# Reading the interface of a nanobody, change by change

The target is an ABM domain-containing protein from Pseudomonas.

Target sequence: MSSTASNSIRIRAAQGRADELGEHLNQLLATLRQAPGCLGYELRRDHLDPQRWSVHGQWRSAAEMQAHFNLPAAQGFIDLLARRLACALDFDH

Starting nanobody, numbered sequentially along the chain: QLQLVESGGGLVQAGGSMRLSCAASRNVDIIWVGWHRQAPGKQRELVAKILGDTPSSADSVKGRFTISRDNTKNTVYLQMNSLKVEDTAVYYCAAVLRRRWEMYWGQGTQVTVSS

Co-folded model of the target and the binder:
Amino acid sequence: MSSTASNSIRIRAAQGRADELGEHLNQLLATLRQAPGCLGYELRRDHLDPQRWSVHGQWRSAAEMQAHFNLPAAQGFIDLLARRLACALDFDH
Amino acid sequence: QLQLVESGGGLVQAGGSMRLSCAASRNVDIIWVGWHRQAPGKQRELVAKILGDTPSSADSVKGRFTISRDNTKNTVYLQMNSLKVEDTAVYYCAAVLRRRWEMYWGQGTQVTVSS
Repeated sequence: MSSTASNSIRIRAAQGRADELGEHLNQLLATLRQAPGCLGYELRRDHLDPQRWSVHGQWRSAAEMQAHFNLPAAQGFIDLLARRLACALDFDH
Repeated sequence: QLQLVESGGGLVQAGGSMRLSCAASRNVDIIWVGWHRQAPGKQRELVAKILGDTPSSADSVKGRFTISRDNTKNTVYLQMNSLKVEDTAVYYCAAVLRRRWEMYWGQGTQVTVSS
């Protein structure tokens, strides 16, 4: 019997790009919410450090979550680093 | 720590070809590797990448630039063909590790395309 799973990602915006990062994260998450097994994604801005965003995902099973993060999600989040919208990502596994 | 060392840049005439190399200092598990460029007064832009085993190129260089990887040498290449003056930039190698999603950058190598 599979159980639900969750993930957390903390993202530090590149200097001066925190608002723009939030806009891009909303667009990315709209796409990622369509992934098989995704029950939802929440996006929050850190109250104490407005340069930080966090993403919290809920998944029908750990296997579907792991498949999502092995490759397709990595491209979406890694592209934030490559486009210099984010300077660091921290995954909770 | 992962260090990336670029080589192969220099001066080339328009229409020519050039290959850049990026050697990783250690045998590490790299999930993403790519090449960016920055022309004077412009923002740094991604031109080619490999995610896992899948290479791709930006539309601005599609058909002219090819990224490849030799895992036995921990080296990534950027083959640049049909070079144009607008390809003049500092080219940076970058990588992301599978277990720690931070971007590591090389120091850059200058590519100058003359007409």

Every structure described here, and every gain, loss or tie, is estimated by computation rather than measured.

## CDR2 and CDR3 along the target's helical face

Round 1. What happens when the binder changes lysine 49 to arginine and leucine 51 to aspartate?

Result: The pair scores below the starting design, which remains the parent sequence. In the parent's CDR2, Lys49 forms a salt bridge with target Asp79, and Leu51 rests against target Gln75. The variant cannot be placed reliably on the target. Arginine keeps the positive charge, whereas aspartate replaces a hydrophobic side chain with an acid, but this round cannot separate their effects.

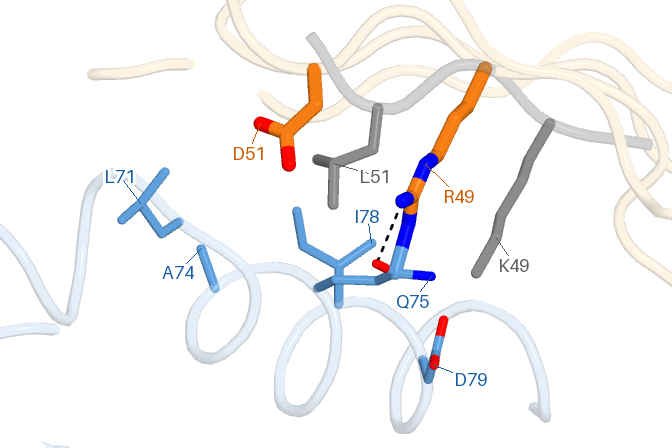
Leucine 51 to aspartate and lysine 49 to arginine, with old side chains in gray, new ones in orange, and target Leu71, Ala74, Gln75, Ile78 and Asp79 in blue. Dashes in these pictures mark polar contacts in a single prediction; some don't hold up in repeat predictions, and the text doesn't count them.

Round 2. How does the binder fare with glycine 52 to alanine and methionine 103 to aspartate?

Result: This combination is computed to be unfavorable. Gly52 in CDR2 only grazes target Leu71, while Met103 in CDR3 lies against target Leu81 and Ala82. No dependable pose emerges for the variant. Burying a carboxylate against those nonpolar residues would plausibly be costly, though the alanine may contribute too.

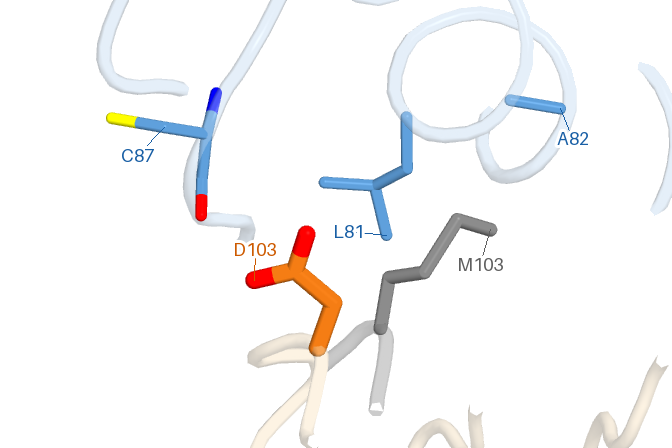
Methionine 103 to aspartate, beside target Leu81, Ala82 and Cys87.

Round 3. What does glycine 52 to leucine do alone?

Result: It scores about level with the parent sequence and is not kept. The larger side chain only brushes target Asn70 and Leu71. Elsewhere, binder Trp101 gains a backbone hydrogen bond with target Leu89 and binder Glu102 meets target Ala88, but binder Val96 leaves target Ile78. These shifts may offset one another.

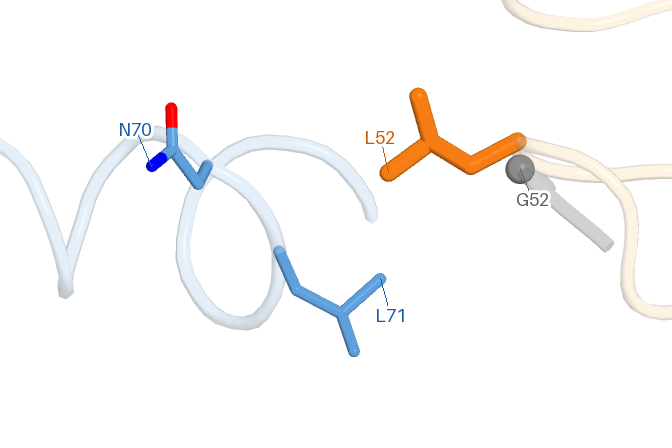
Glycine 52 to leucine, near target Asn70 and Leu71.

Round 4. What is the effect of leucine 51 to glutamate?

Result: The variant is inferior by the score. Leu51 touches target Gln75 in the parent, while the glutamate version has no trustworthy pose. Because this is a single change, it suggests that the site suits a hydrophobic side chain better than an acid, which prefers to stay in water.

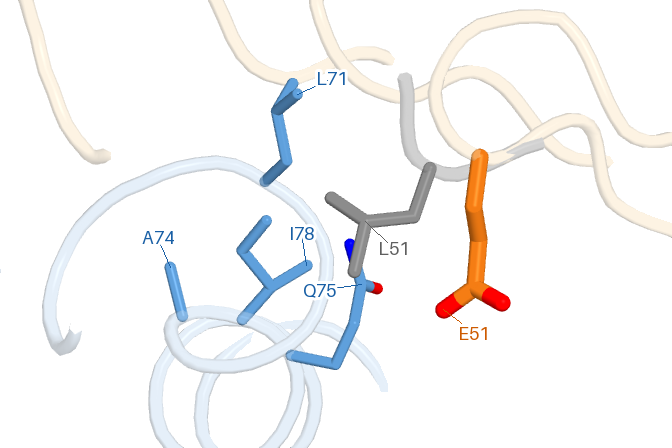
Leucine 51 to glutamate, with target Leu71, Ala74, Gln75 and Ile78.

## Around target Ile78 and Ala82

Round 5. In CDR1, what follows from changing tryptophan 32 to tyrosine?

Result: The change is computed to be favorable, and Tyr32 enters the parent sequence. Trp32 leans on target Ile78 and Ala82, whereas the smaller tyrosine keeps only Ile78. Binder Lys49 now meets target Gln75, binder Glu102 meets target Ala88, and binder Trp101 forms a backbone hydrogen bond with target Leu89.

In exchange, binder His36 loses its hydrogen bond to the backbone of target Ala82, and binder Val96 loses target Ile78. The smaller ring may let the nanobody settle with CDR3 better aligned to the target's strand.

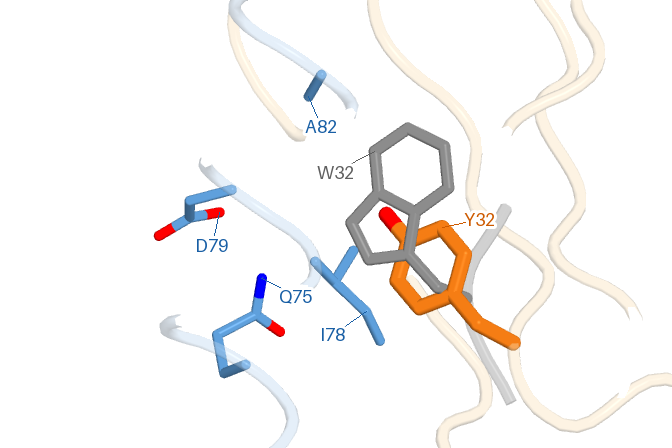
Tryptophan 32 to tyrosine, with target Gln75, Ile78, Asp79 and Ala82.

Round 6. How does methionine 103 to phenylalanine compare with the parent sequence?

Result: It scores far below. Met103 sits against target Leu81 and Ala82, and with phenylalanine the complex has no reliable arrangement. Both side chains are hydrophobic, so shape is the likely issue: methionine can bend to follow a surface where a broad, rigid ring may not fit.

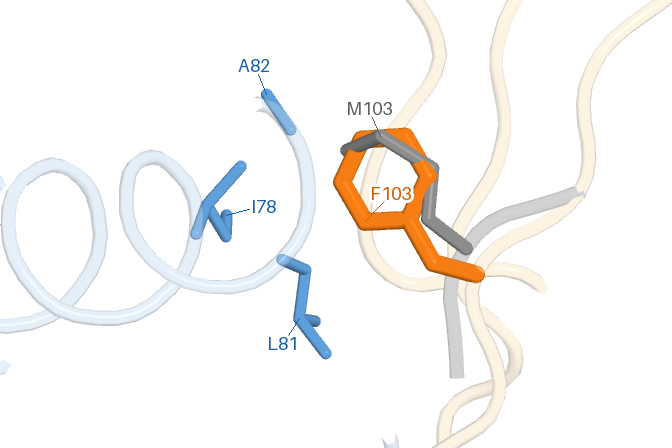
Methionine 103 to phenylalanine, with the variant laid onto the earlier design's pose beside target Ile78, Leu81 and Ala82.

Round 7. What comes of tyrosine 32 to phenylalanine together with leucine 51 to valine?

Result: The pair is strongly unfavorable in the computation. In the parent, Tyr32 contacts target Ile78 and Leu51 contacts target Ala74, but the variant's placement is too uncertain to compare. One change removes a hydroxyl, and the other shortens a side chain and branches it nearer the backbone. Either or both could be responsible.

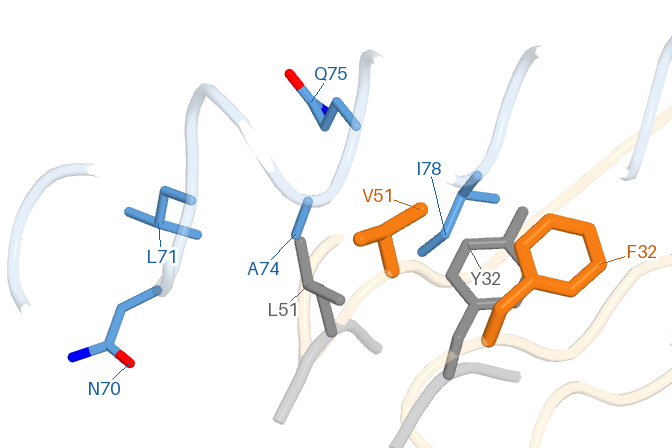
Leucine 51 to valine and tyrosine 32 to phenylalanine, with target Asn70, Leu71, Ala74, Gln75 and Ile78.

## The target's Leu71 patch and the strand at Ala88

Round 8. With Tyr32 in the binder, what does glycine 52 to leucine do?

Result: It is superior by the score, and Leu52 is carried forward. Gly52 has no persistent contact in this parent, while leucine settles against target Leu71. Binder Val96 also regains target Ile78. The same change is neutral in round 3, so its value depends on residue 32, perhaps because Tyr32 positions CDR2 where the two leucines can meet.

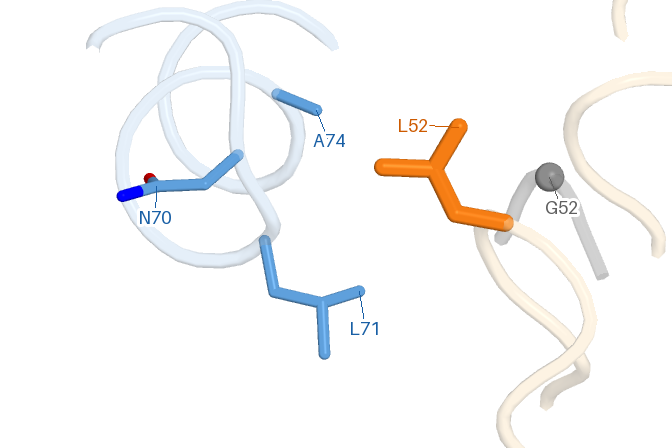
Glycine 52 to leucine, with target Asn70, Leu71 and Ala74.

Round 9. In CDR3, what is the effect of glutamate 102 to aspartate?

Result: The variant scores far below the parent sequence. Glu102 only skims target Leu81 and Cys87, and Asp102 is similarly marginal against target Ala88 and Leu89. These faint contacts do not explain so large a drop. Binder Val96 loses both target Ile78 and Leu81, however, hinting that the shorter acid disturbs how the loop sits.

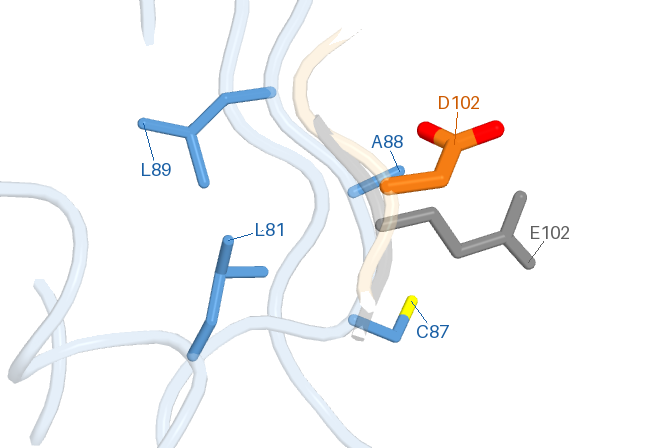
Glutamate 102 to aspartate, near target Leu81, Cys87, Ala88 and Leu89.

Round 10. How do leucine 52 to isoleucine and threonine 54 to tyrosine perform in CDR2?

Result: Together they are computed to be roughly neutral, and the parent sequence stands. Ile52 keeps target Leu71 and adds target Asn70, while Tyr54 touches that same leucine, as Thr54 does. This patch seems to accept some variety in shape, although an added contact need not bring a gain.

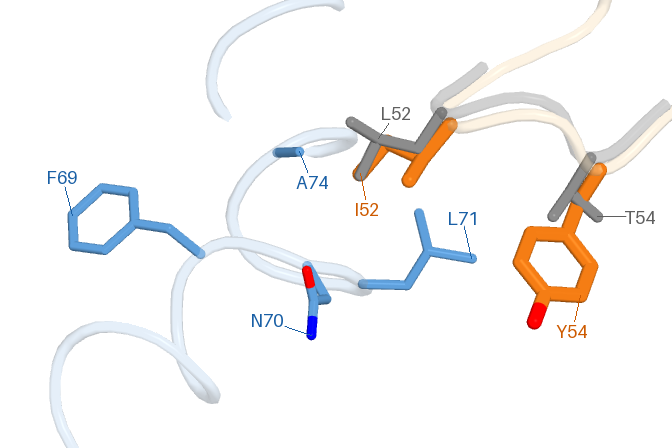
Leucine 52 to isoleucine and threonine 54 to tyrosine, with target Phe69, Asn70, Leu71 and Ala74.

## From target Gln75 out to both flanks

Round 11. What happens with lysine 49 to histidine and methionine 103 to serine?

Result: The design is greatly inferior by the score. In the parent, Lys49 lies along target Gln75 and hydrogen-bonds to it, while Met103 covers target Leu81 and Ala82. The variant finds no convincing pose. Histidine has less reach than lysine, and serine offers little nonpolar surface, so the loss could arise at either site.

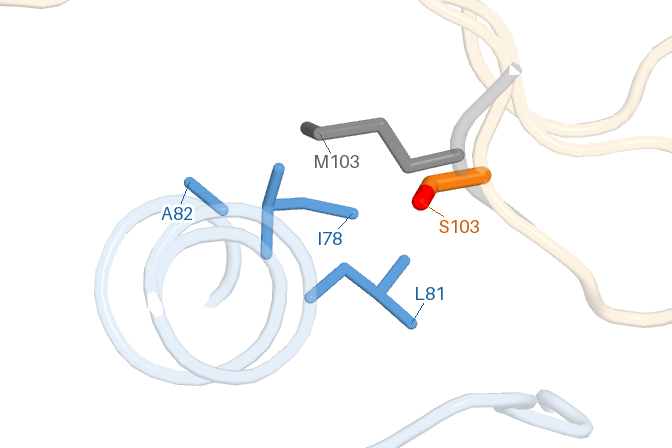
Methionine 103 to serine, with target Ile78, Leu81 and Ala82.

Round 12. How does the binder respond to leucine 51 to tryptophan and threonine 54 to valine?

Result: The combination is computed to be highly unfavorable. Leu51 nestles among target Leu71, Ala74 and Gln75, whereas Trp51 contacts target Ala74, Gln75 and Ile78. Val54 lacks the contact that Thr54 makes with target Leu71. Both positions thus let go of that leucine, possibly because the bulky indole displaces CDR2, though neither change is isolated.

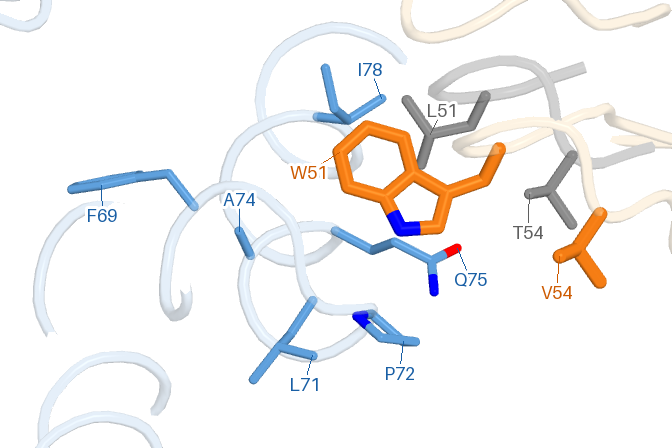
Leucine 51 to tryptophan and threonine 54 to valine, with target residues including Leu71, Ala74, Gln75 and Ile78.

Round 13. What about threonine 54 to valine with glutamate 102 to isoleucine?

Result: This pair scores above the parent sequence, and both changes are kept. Val54 maintains the contact with target Leu71. Ile102 rests on target Ala88, where Glu102 only brushes target Leu81 and Cys87. A hydrophobic, beta-branched residue plausibly suits the nonpolar strand surface, but the credit belongs to the pair. Valine's presence here also casts more suspicion on the tryptophan in round 12.

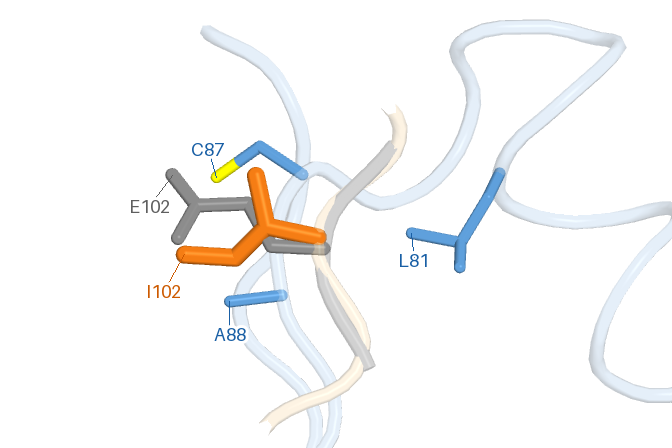
Glutamate 102 to isoleucine, beside target Leu81, Cys87 and Ala88.

## CDR2 from position 51 to 55

Round 14. What follows from leucine 52 to glycine and proline 55 to isoleucine?

Result: The variant is far inferior by the score. Glycine gives up the contacts of Leu52 with target Asn70 and Leu71, and binder Val96 loses target Ile78. Neither proline nor isoleucine at 55 engages the target consistently. The missing leucine is the likelier cause, although replacing a proline can also alter a loop.

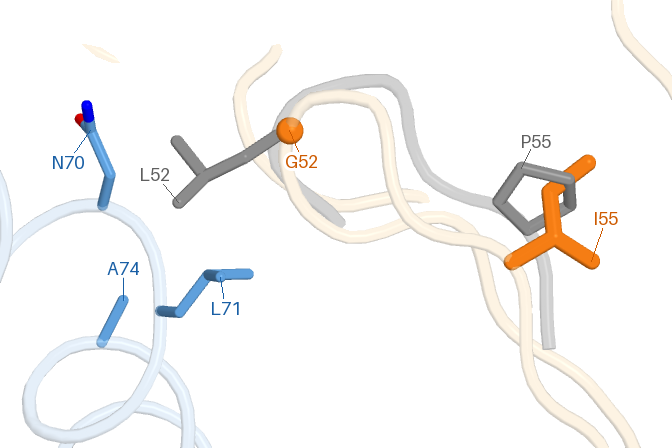
Leucine 52 to glycine and proline 55 to isoleucine, with target Asn70, Leu71 and Ala74.

Round 15. What does leucine 51 to aspartate do by itself?

Result: It is computed to be strongly unfavorable. Leu51 fits against target Leu71, Ala74 and Gln75, but Asp51 scarcely reaches target Gln75 and Ile78. Binder Lys49 loses its hydrogen bond to target Gln75, while binder Val54 and Val96 lose target Leu71 and Ile78, respectively.

Binder Ile31, Tyr32 and Leu52 pick up target Ile78, Ala82 and Ala74, in that order, without making up the loss. As in round 4, an acid seems poorly suited to this largely nonpolar site.

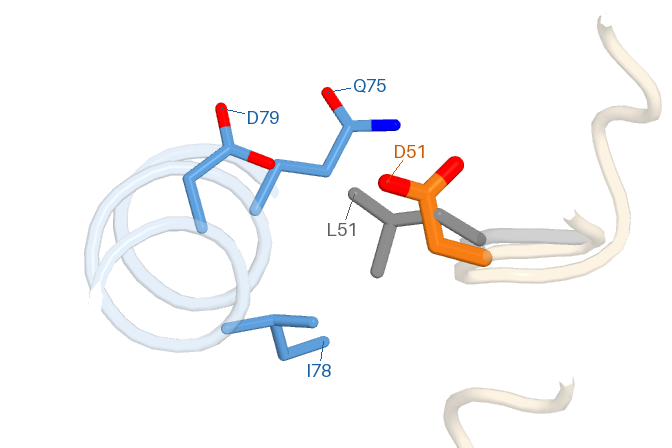
Leucine 51 to aspartate, with the old binder laid onto the new pose near target Gln75, Ile78 and Asp79.

Round 16. How does proline 55 to isoleucine fare alone?

Result: It roughly ties with the parent sequence and is not adopted. Neither side chain makes a lasting target contact. Since this change is tolerated alone, the large drop in round 14 most likely comes from removing Leu52.

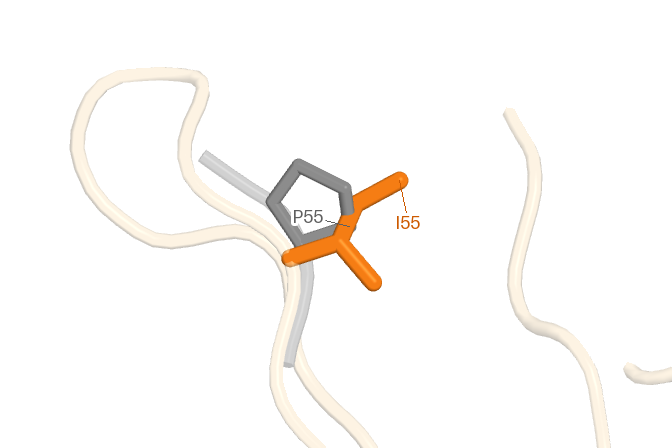
Proline 55 to isoleucine, with no target residue close enough to be drawn.

## The whole interface

The best design is the one from round 13. It combines tryptophan 32 to tyrosine, glycine 52 to leucine, threonine 54 to valine and glutamate 102 to isoleucine. It scores far above the start, and its interface is predicted with moderate confidence.

Final nanobody: QLQLVESGGGLVQAGGSMRLSCAASRNVDIIYVGWHRQAPGKQRELVAKILLDVPSSADSVKGRFTISRDNTKNTVYLQMNSLKVEDTAVYYCAAVLRRRWIMYWGQGTQVTVSS

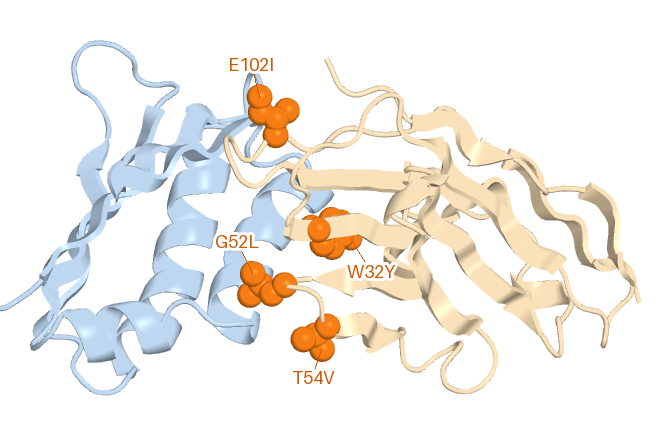
The final complex, with the target in pale blue, the binder in pale orange and side chains that differ from the start as orange spheres.

The predictions favor a binder that covers the target's helical face with well-fitted hydrophobic side chains. In CDR2, that means leucine at 51 against target Leu71, Ala74 and Gln75, a leucine-sized residue at 52 against target Asn70 and Leu71, and further contact with that leucine from the seemingly more tolerant position 54. Binder Lys49 adds a hydrogen bond to target Gln75. In CDR1, tyrosine is preferred to tryptophan at 32, over target Ile78.

In CDR3, the favored design has Val96 on target Ile78 and Leu81, flexible Met103 on target Leu81 and Ala82, and nonpolar Ile102 on target Ala88. Binder Trp101 spans target Ala74, Phe77, Ile78, Leu89 and Phe91 and hydrogen-bonds to the strand's backbone, while binder Arg100 forms a salt bridge with target Asp90. Positions 96, 100 and 101 are never varied, so their importance is inferred from contacts alone. The possible repulsion between binder Arg44 and target Arg84 is likewise untested.

The predictions argue against acids at binder position 51, phenylalanine at 103, aspartate at 102 and, with Tyr32 present, glycine at 52. Valine or tryptophan at 51 and aspartate or serine at 103 also look risky, though that evidence comes only from paired changes.